# Editing a nanobody against a Bacillota conjugal transfer protein

The starting nanobody sits on a largely helical face of its target, a conjugal transfer protein from Bacillota, using its CDR2 and CDR3 loops and part of its framework.

Target sequence: MTKTASNGTVDSDTVQEVTEFLETFFTFYPTAPDKELAYYVKDNALPPIRRNYIFSELINPVFQKSGHQLQVWISVKYRDETTKGEQISQYVLTLEKDMNWMIVQ

Starting nanobody: QVQLVESGGGLVQAGGSLRLSCAASGYTPKNFMLGWFRQAPGKEREGVAAMFPSGRYKLYADSVKGRFTISRDKGKNTVYLQMDSLKPEDTATYYCAAAKGFYFGDPDAQWGQGTQVTVSS

Numbering is sequential along each chain, not by an antibody scheme. The binder's CDR2 covers target E17, E20, F21, T24 and W101, while its CDR3 meets target E36 and Y39. The framework reaches target K35, M99 and N100.

All structures and changes in binding here are predictions, not measurements. Each variant is built on, and compared with, the best design so far, called the baseline.

## G55->T

What happens when this CDR2 glycine gains a small polar side chain?

Result: The variant scores level with the baseline and is not kept. Glycine has no lasting contact, whereas threonine touches target E23 and hydrogen-bonds to target T24. The pose shifts and binder E44 loses its salt bridge to target K35, so gains and losses may cancel.

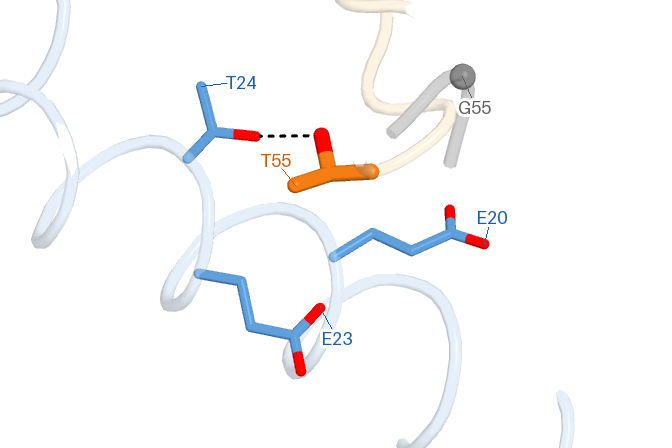
G55->T near target E20, E23 and T24, with the old binder overlaid on the new pose (old side chain gray, new orange, target blue). Each close-up shows one of several predicted models, with close polar atoms joined by dashes; the text follows the consensus of the predictions, so the two can differ.

## S54->V, R56->K, Y57->R and F102->L

How does the binder fare with CDR2 reworked and a CDR3 ring removed?

Result: It ranks lower, with no reliable pose. The edits remove the serine hydroxyl bonded to target E20 and the rings lying against target F21, W101 and Y39, but none can be blamed alone.

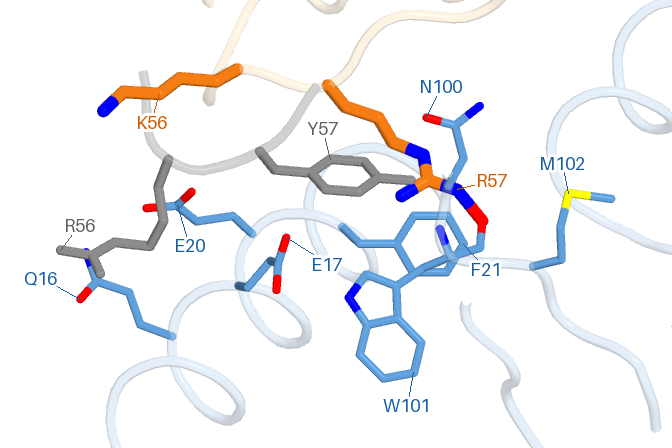
Y57->R and R56->K, with target Q16, E17, F21 and W101.

## K30->S

Does shortening a CDR1 lysine outside the interface matter?

Result: The edit is predicted to improve binding and is carried forward. Neither residue steadily touches the target, so direct contacts do not explain this. Elsewhere, binder G47 gains a backbone hydrogen bond to target Y39, and binder Y103 reaches target F28.

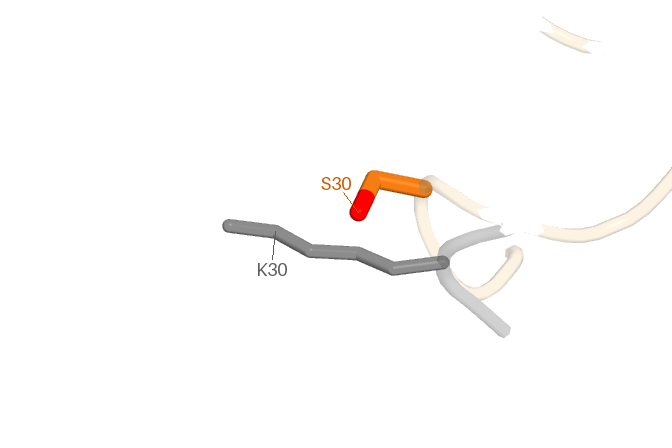
K30->S, with the old binder overlaid on the new pose and no target residue nearby.

## F52->Y, Y57->W and G101->N

Is there room for larger side chains in CDR2 and CDR3?

Result: This variant scores far below the baseline and cannot be placed with confidence. In the baseline, binder F52 and Y57 both touch target F21, and binder G101 grazes target T24, F28 and Y40. Added bulk may crowd this area.

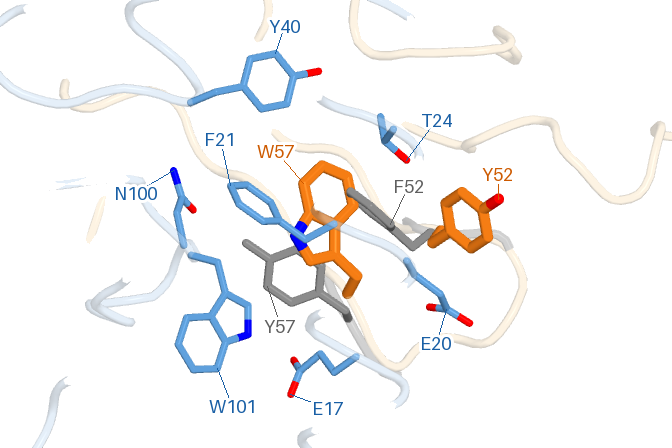
Y57->W and F52->Y, with target E20, F21, T24 and W101.

## Y57->W, K100->F and G105->N

What if the same tryptophan comes with different CDR3 edits?

Result: The combination is predicted to impair binding. Beforehand, binder Y57 hydrogen-bonds to the backbone of target W101, binder K100 leans on target F28, and binder G105 brushes target E36. Tryptophan lacks tyrosine's hydroxyl, but without a dependable pose the cause stays open.

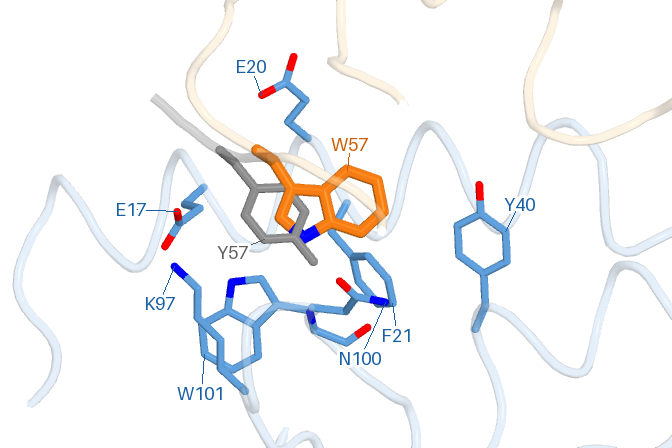
Y57->W among target E17, F21, K97, N100 and W101.

## P53->L, S54->F, G55->T and Y103->F

What comes of a more hydrophobic CDR2 tip and one less hydroxyl in CDR3?

Result: The variant comes out ahead in the prediction and becomes the baseline. As the pose shifts, binder position 54 trades hydrogen bonds to target E20 for contact with target T27, and binder T55 hydrogen-bonds to target T24. Binder L53 makes no lasting contact. Binder F103 leaves target F28 and A32 for P33, and its backbone bonds to target E36. Since G55->T alone is neutral earlier, the gain probably involves its companions.

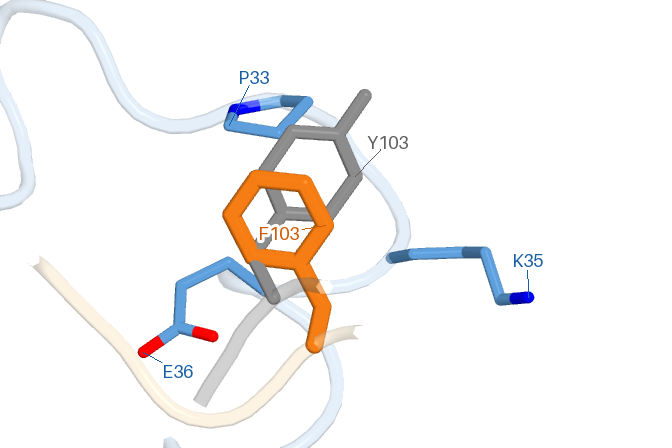
Y103->F near target P33, K35 and E36, with the old binder overlaid on the new pose.

## F54->K

How does lysine compare with the new CDR2 phenylalanine?

Result: The swap is predicted to be harmless, though the baseline keeps F54. Lysine loses the contact with target T27, but binder F52 picks it up, which may compensate.

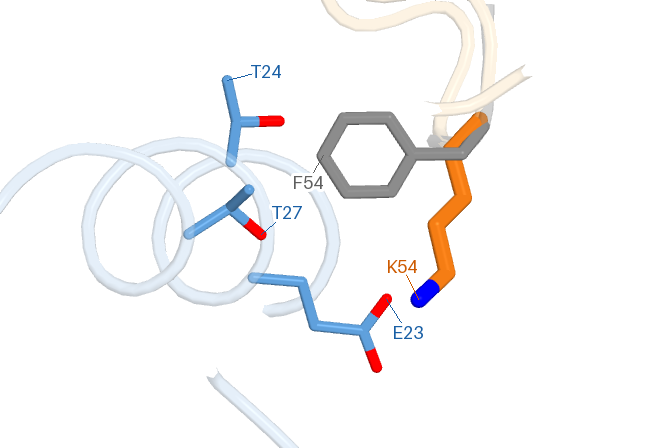
F54->K beside target E23, T24 and T27.

## A99->T

What does a branched side chain do at the base of CDR3?

Result: It scores above the baseline and is kept. Neither alanine nor threonine steadily meets the target, and the contacts offer no explanation.

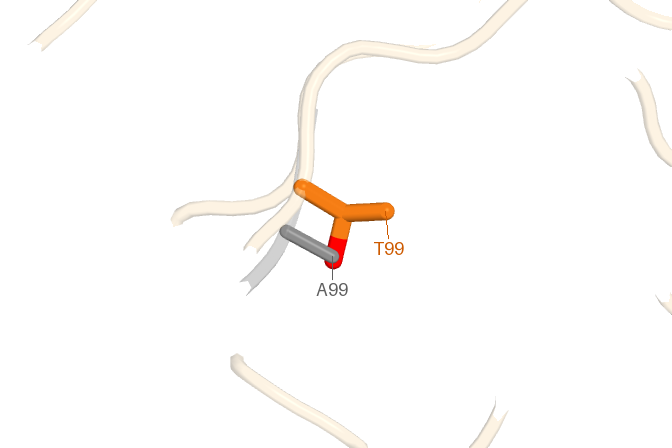
A99->T, with no target residue close enough to draw.

## F32->Q, M33->A and R56->G

What follows from trimming side chains in CDR1 and CDR2?

Result: The set is predicted to be helpful and joins the baseline. The arginine only grazes target E20, and none of the replacements holds a contact. Binder F102, however, leaves target Y39 for target F28, A32 and P33, a nonpolar patch suited to a ring. The benefit may therefore be indirect.

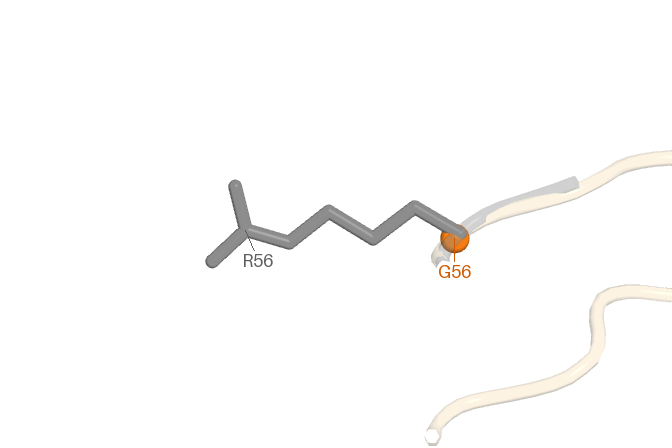
R56->G, with no target residue within drawing range.

## F54->L, Y57->F and L59->I

How do conservative swaps across CDR2 fare?

Result: Together they rank far lower. Binder F54 by now spans target T24, T27 and F28, and leucine keeps none of that. Binder F57 still lies against target E20 and F21 but loses the hydrogen bond to the target W101 backbone. Binder I59 keeps the same partners as leucine, making the other edits likelier causes.

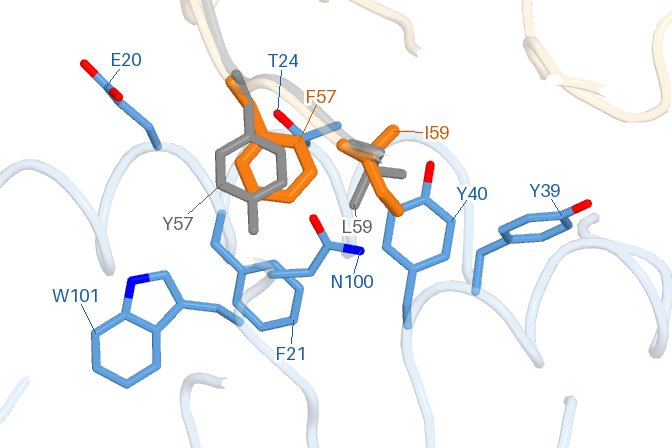
Y57->F and L59->I, with target F21, Y39, Y40 and W101.

## F52->Y

What does one added hydroxyl do to this CDR2 ring?

Result: It is predicted to be harmful. The ring stays against target T24 and F28 and adds hydrogen bonds to target E36 and Y40. These may not repay the cost of stripping water from the polar groups.

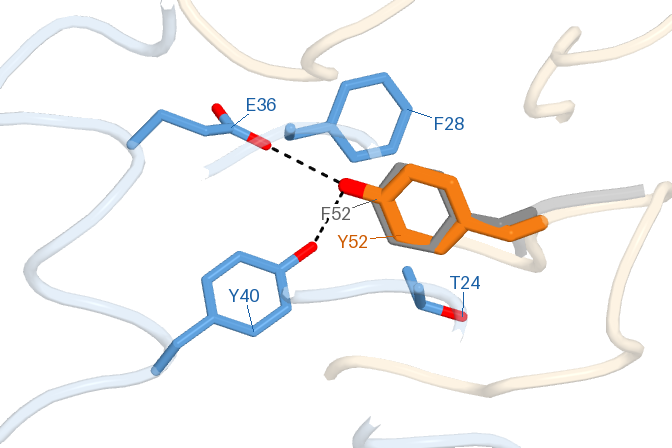
F52->Y among target T24, F28, E36 and Y40.

## F52->Y, F54->K and F102->A

What if that tyrosine comes with a CDR2 lysine and a CDR3 alanine?

Result: The variant comes out behind in the prediction. Binder Y52 bonds to target Y40, the lysine makes no lasting contact, and the alanine loses target A32 and P33. Backbone bonds from binder F103 and F104 to target E36 also disappear. F52->Y is unfavorable alone, so the other edits' share is unclear.

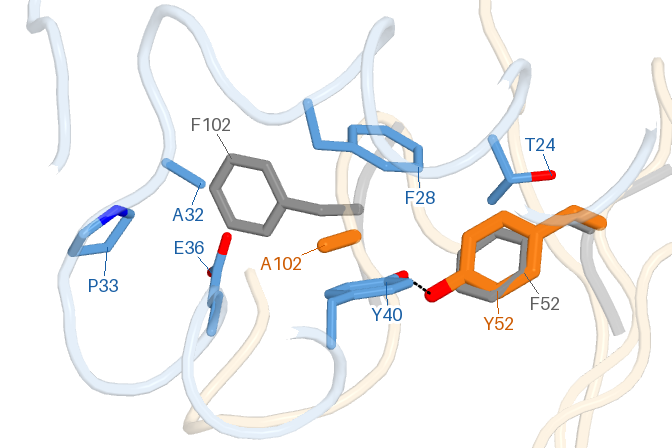
F102->A and F52->Y, with target F28, A32, P33, E36 and Y40.

## F54->S, F102->L and P107->D

How does the binder respond to replacing a ring in each loop and adding a CDR3 acid?

Result: It scores far below the baseline. Serine loses target T24, T27 and F28, leucine retains only target F28, and binder position 107 stays off the interface. Reduced coverage around target F28 is a plausible cause, though an effect of the aspartate cannot be excluded.

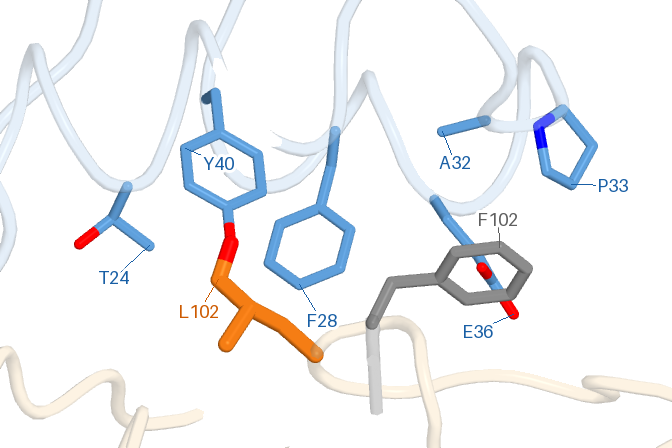
F102->L near target F28, A32, P33 and E36.

## T55->P, Y57->R, L59->Y and F104->S

What happens when these CDR2 and CDR3 contact residues change character together?

Result: The edits are predicted to impair binding greatly, and no trustworthy pose emerges. The original residues hydrogen-bond to target T24, W101 and E36 and cover target Y39 and Y40. Proline has no hydroxyl and arginine brings charge to an aromatic patch, but the effects cannot be separated.

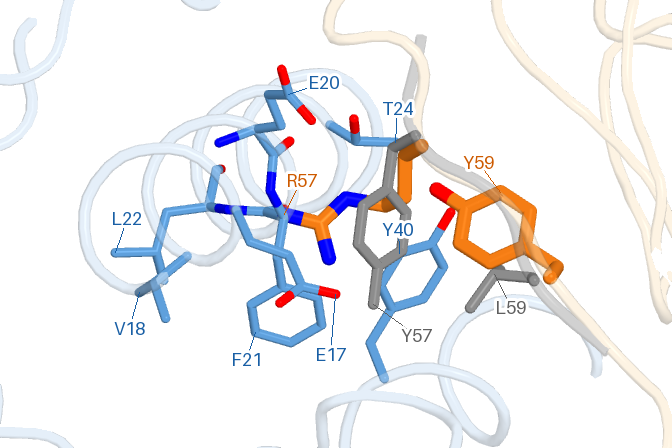
Y57->R and L59->Y overlaid on the earlier pose, near target E20, F21, T24 and Y40.

## F102->G

What if this CDR3 side chain is removed entirely?

Result: The variant ranks about the same and is not adopted. The ring covers target F28, A32, P33 and E36, while glycine merely skims F28 and E36. The ring thus appears dispensable, which points to other edits in the earlier combinations that replace it.

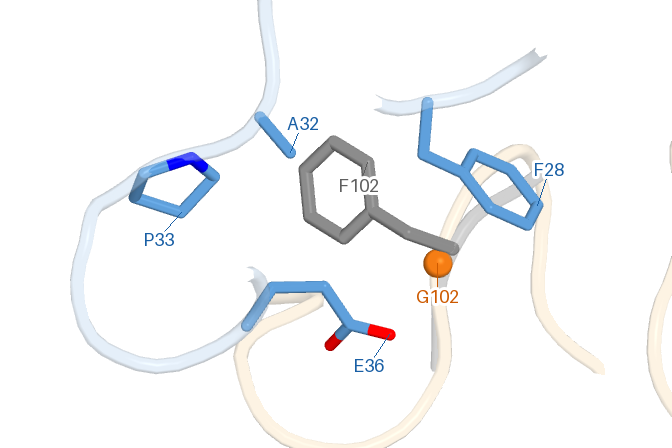
F102->G beside target F28, A32, P33 and E36.

## T55->L

How does leucine compare with threonine at the CDR2 tip?

Result: Leucine comes out far behind in the prediction. It touches target E23 and T24 without the hydrogen bond to T24, and binder F54 loses target T24, T27 and F28. Because glycine matches threonine in the starting design, bulk that displaces the loop may matter more than the missing bond.

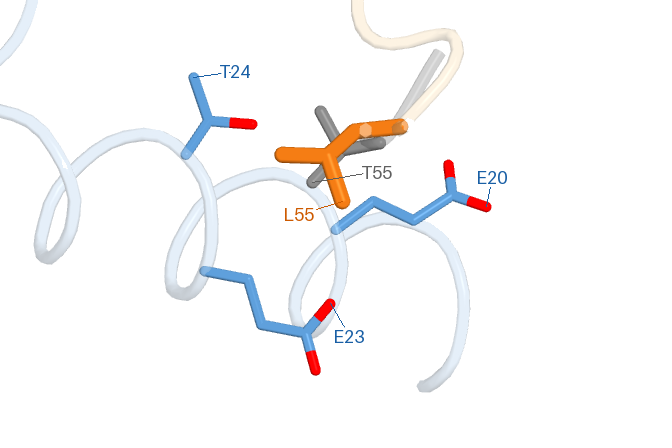
T55->L next to target E20, E23 and T24.

## F52->N, Y57->Q, K58->H and F103->K

What does a more polar face on CDR2 and CDR3 do?

Result: The design ranks far lower, and its placement is uncertain. It gives up the CDR2 rings covering target F21, T24 and F28, probably losing hydrophobic burial. In the baseline, binder K58 only brushes target N100, and binder F103 bonds to target E36 through its backbone.

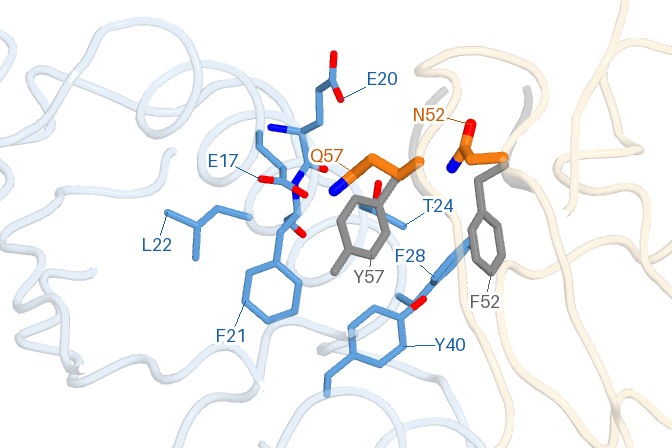
Y57->Q and F52->N overlaid on the earlier pose, near target E20, F21, T24 and F28.

## F102->Y

Does a hydroxyl matter on this CDR3 ring?

Result: Predicted binding is essentially unchanged, and the baseline stays. Tyrosine rests on the same target residues as phenylalanine: F28, A32, P33 and E36.

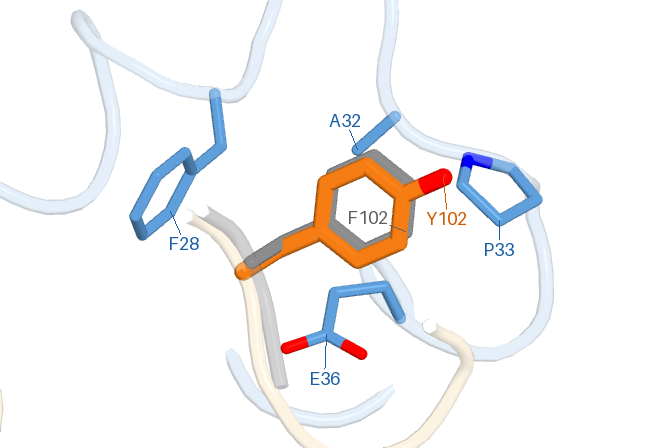
F102->Y against target F28, A32, P33 and E36.

## The final design and what the target wants

The best design carries K30->S, F32->Q, M33->A, P53->L, S54->F, G55->T, R56->G, A99->T and Y103->F. It scores far above the start, and its interface is modelled with moderate confidence.

Final nanobody: QVQLVESGGGLVQAGGSLRLSCAASGYTPSNQALGWFRQAPGKEREGVAAMFLFTGYKLYADSVKGRFTISRDKGKNTVYLQMDSLKPEDTATYYCAATKGFFFGDPDAQWGQGTQVTVSS

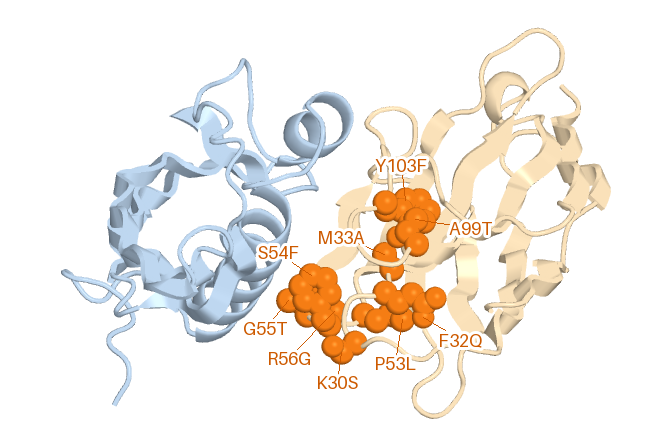
The final complex, with the target pale blue, the binder pale orange and the changed side chains as orange spheres.

The predictions favor an interface led by CDR2. Binder position 52 prefers phenylalanine to tyrosine against target T24 and F28, and position 55 suits a small residue such as threonine. Binder Y57 covers target F21 and bonds to the target W101 backbone; every variant replacing it ranks lower, though none isolates it. Binder F54 covers target T27 and F28, although lysine is tolerated there on an earlier baseline.

Binder L59, Y60 and K65 extend the interface to target Y39, Y40 and the D98 to N100 loop. In CDR3, the backbone of binder F103, F104 and G105 holds target E36, while position 102 accepts glycine or a ring.

The predictions argue against a hydroxyl at binder position 52, leucine at 55, and replacing several interface rings at once. They also reward some edits outside the interface, such as K30->S and A99->T, so contacts alone are an incomplete guide.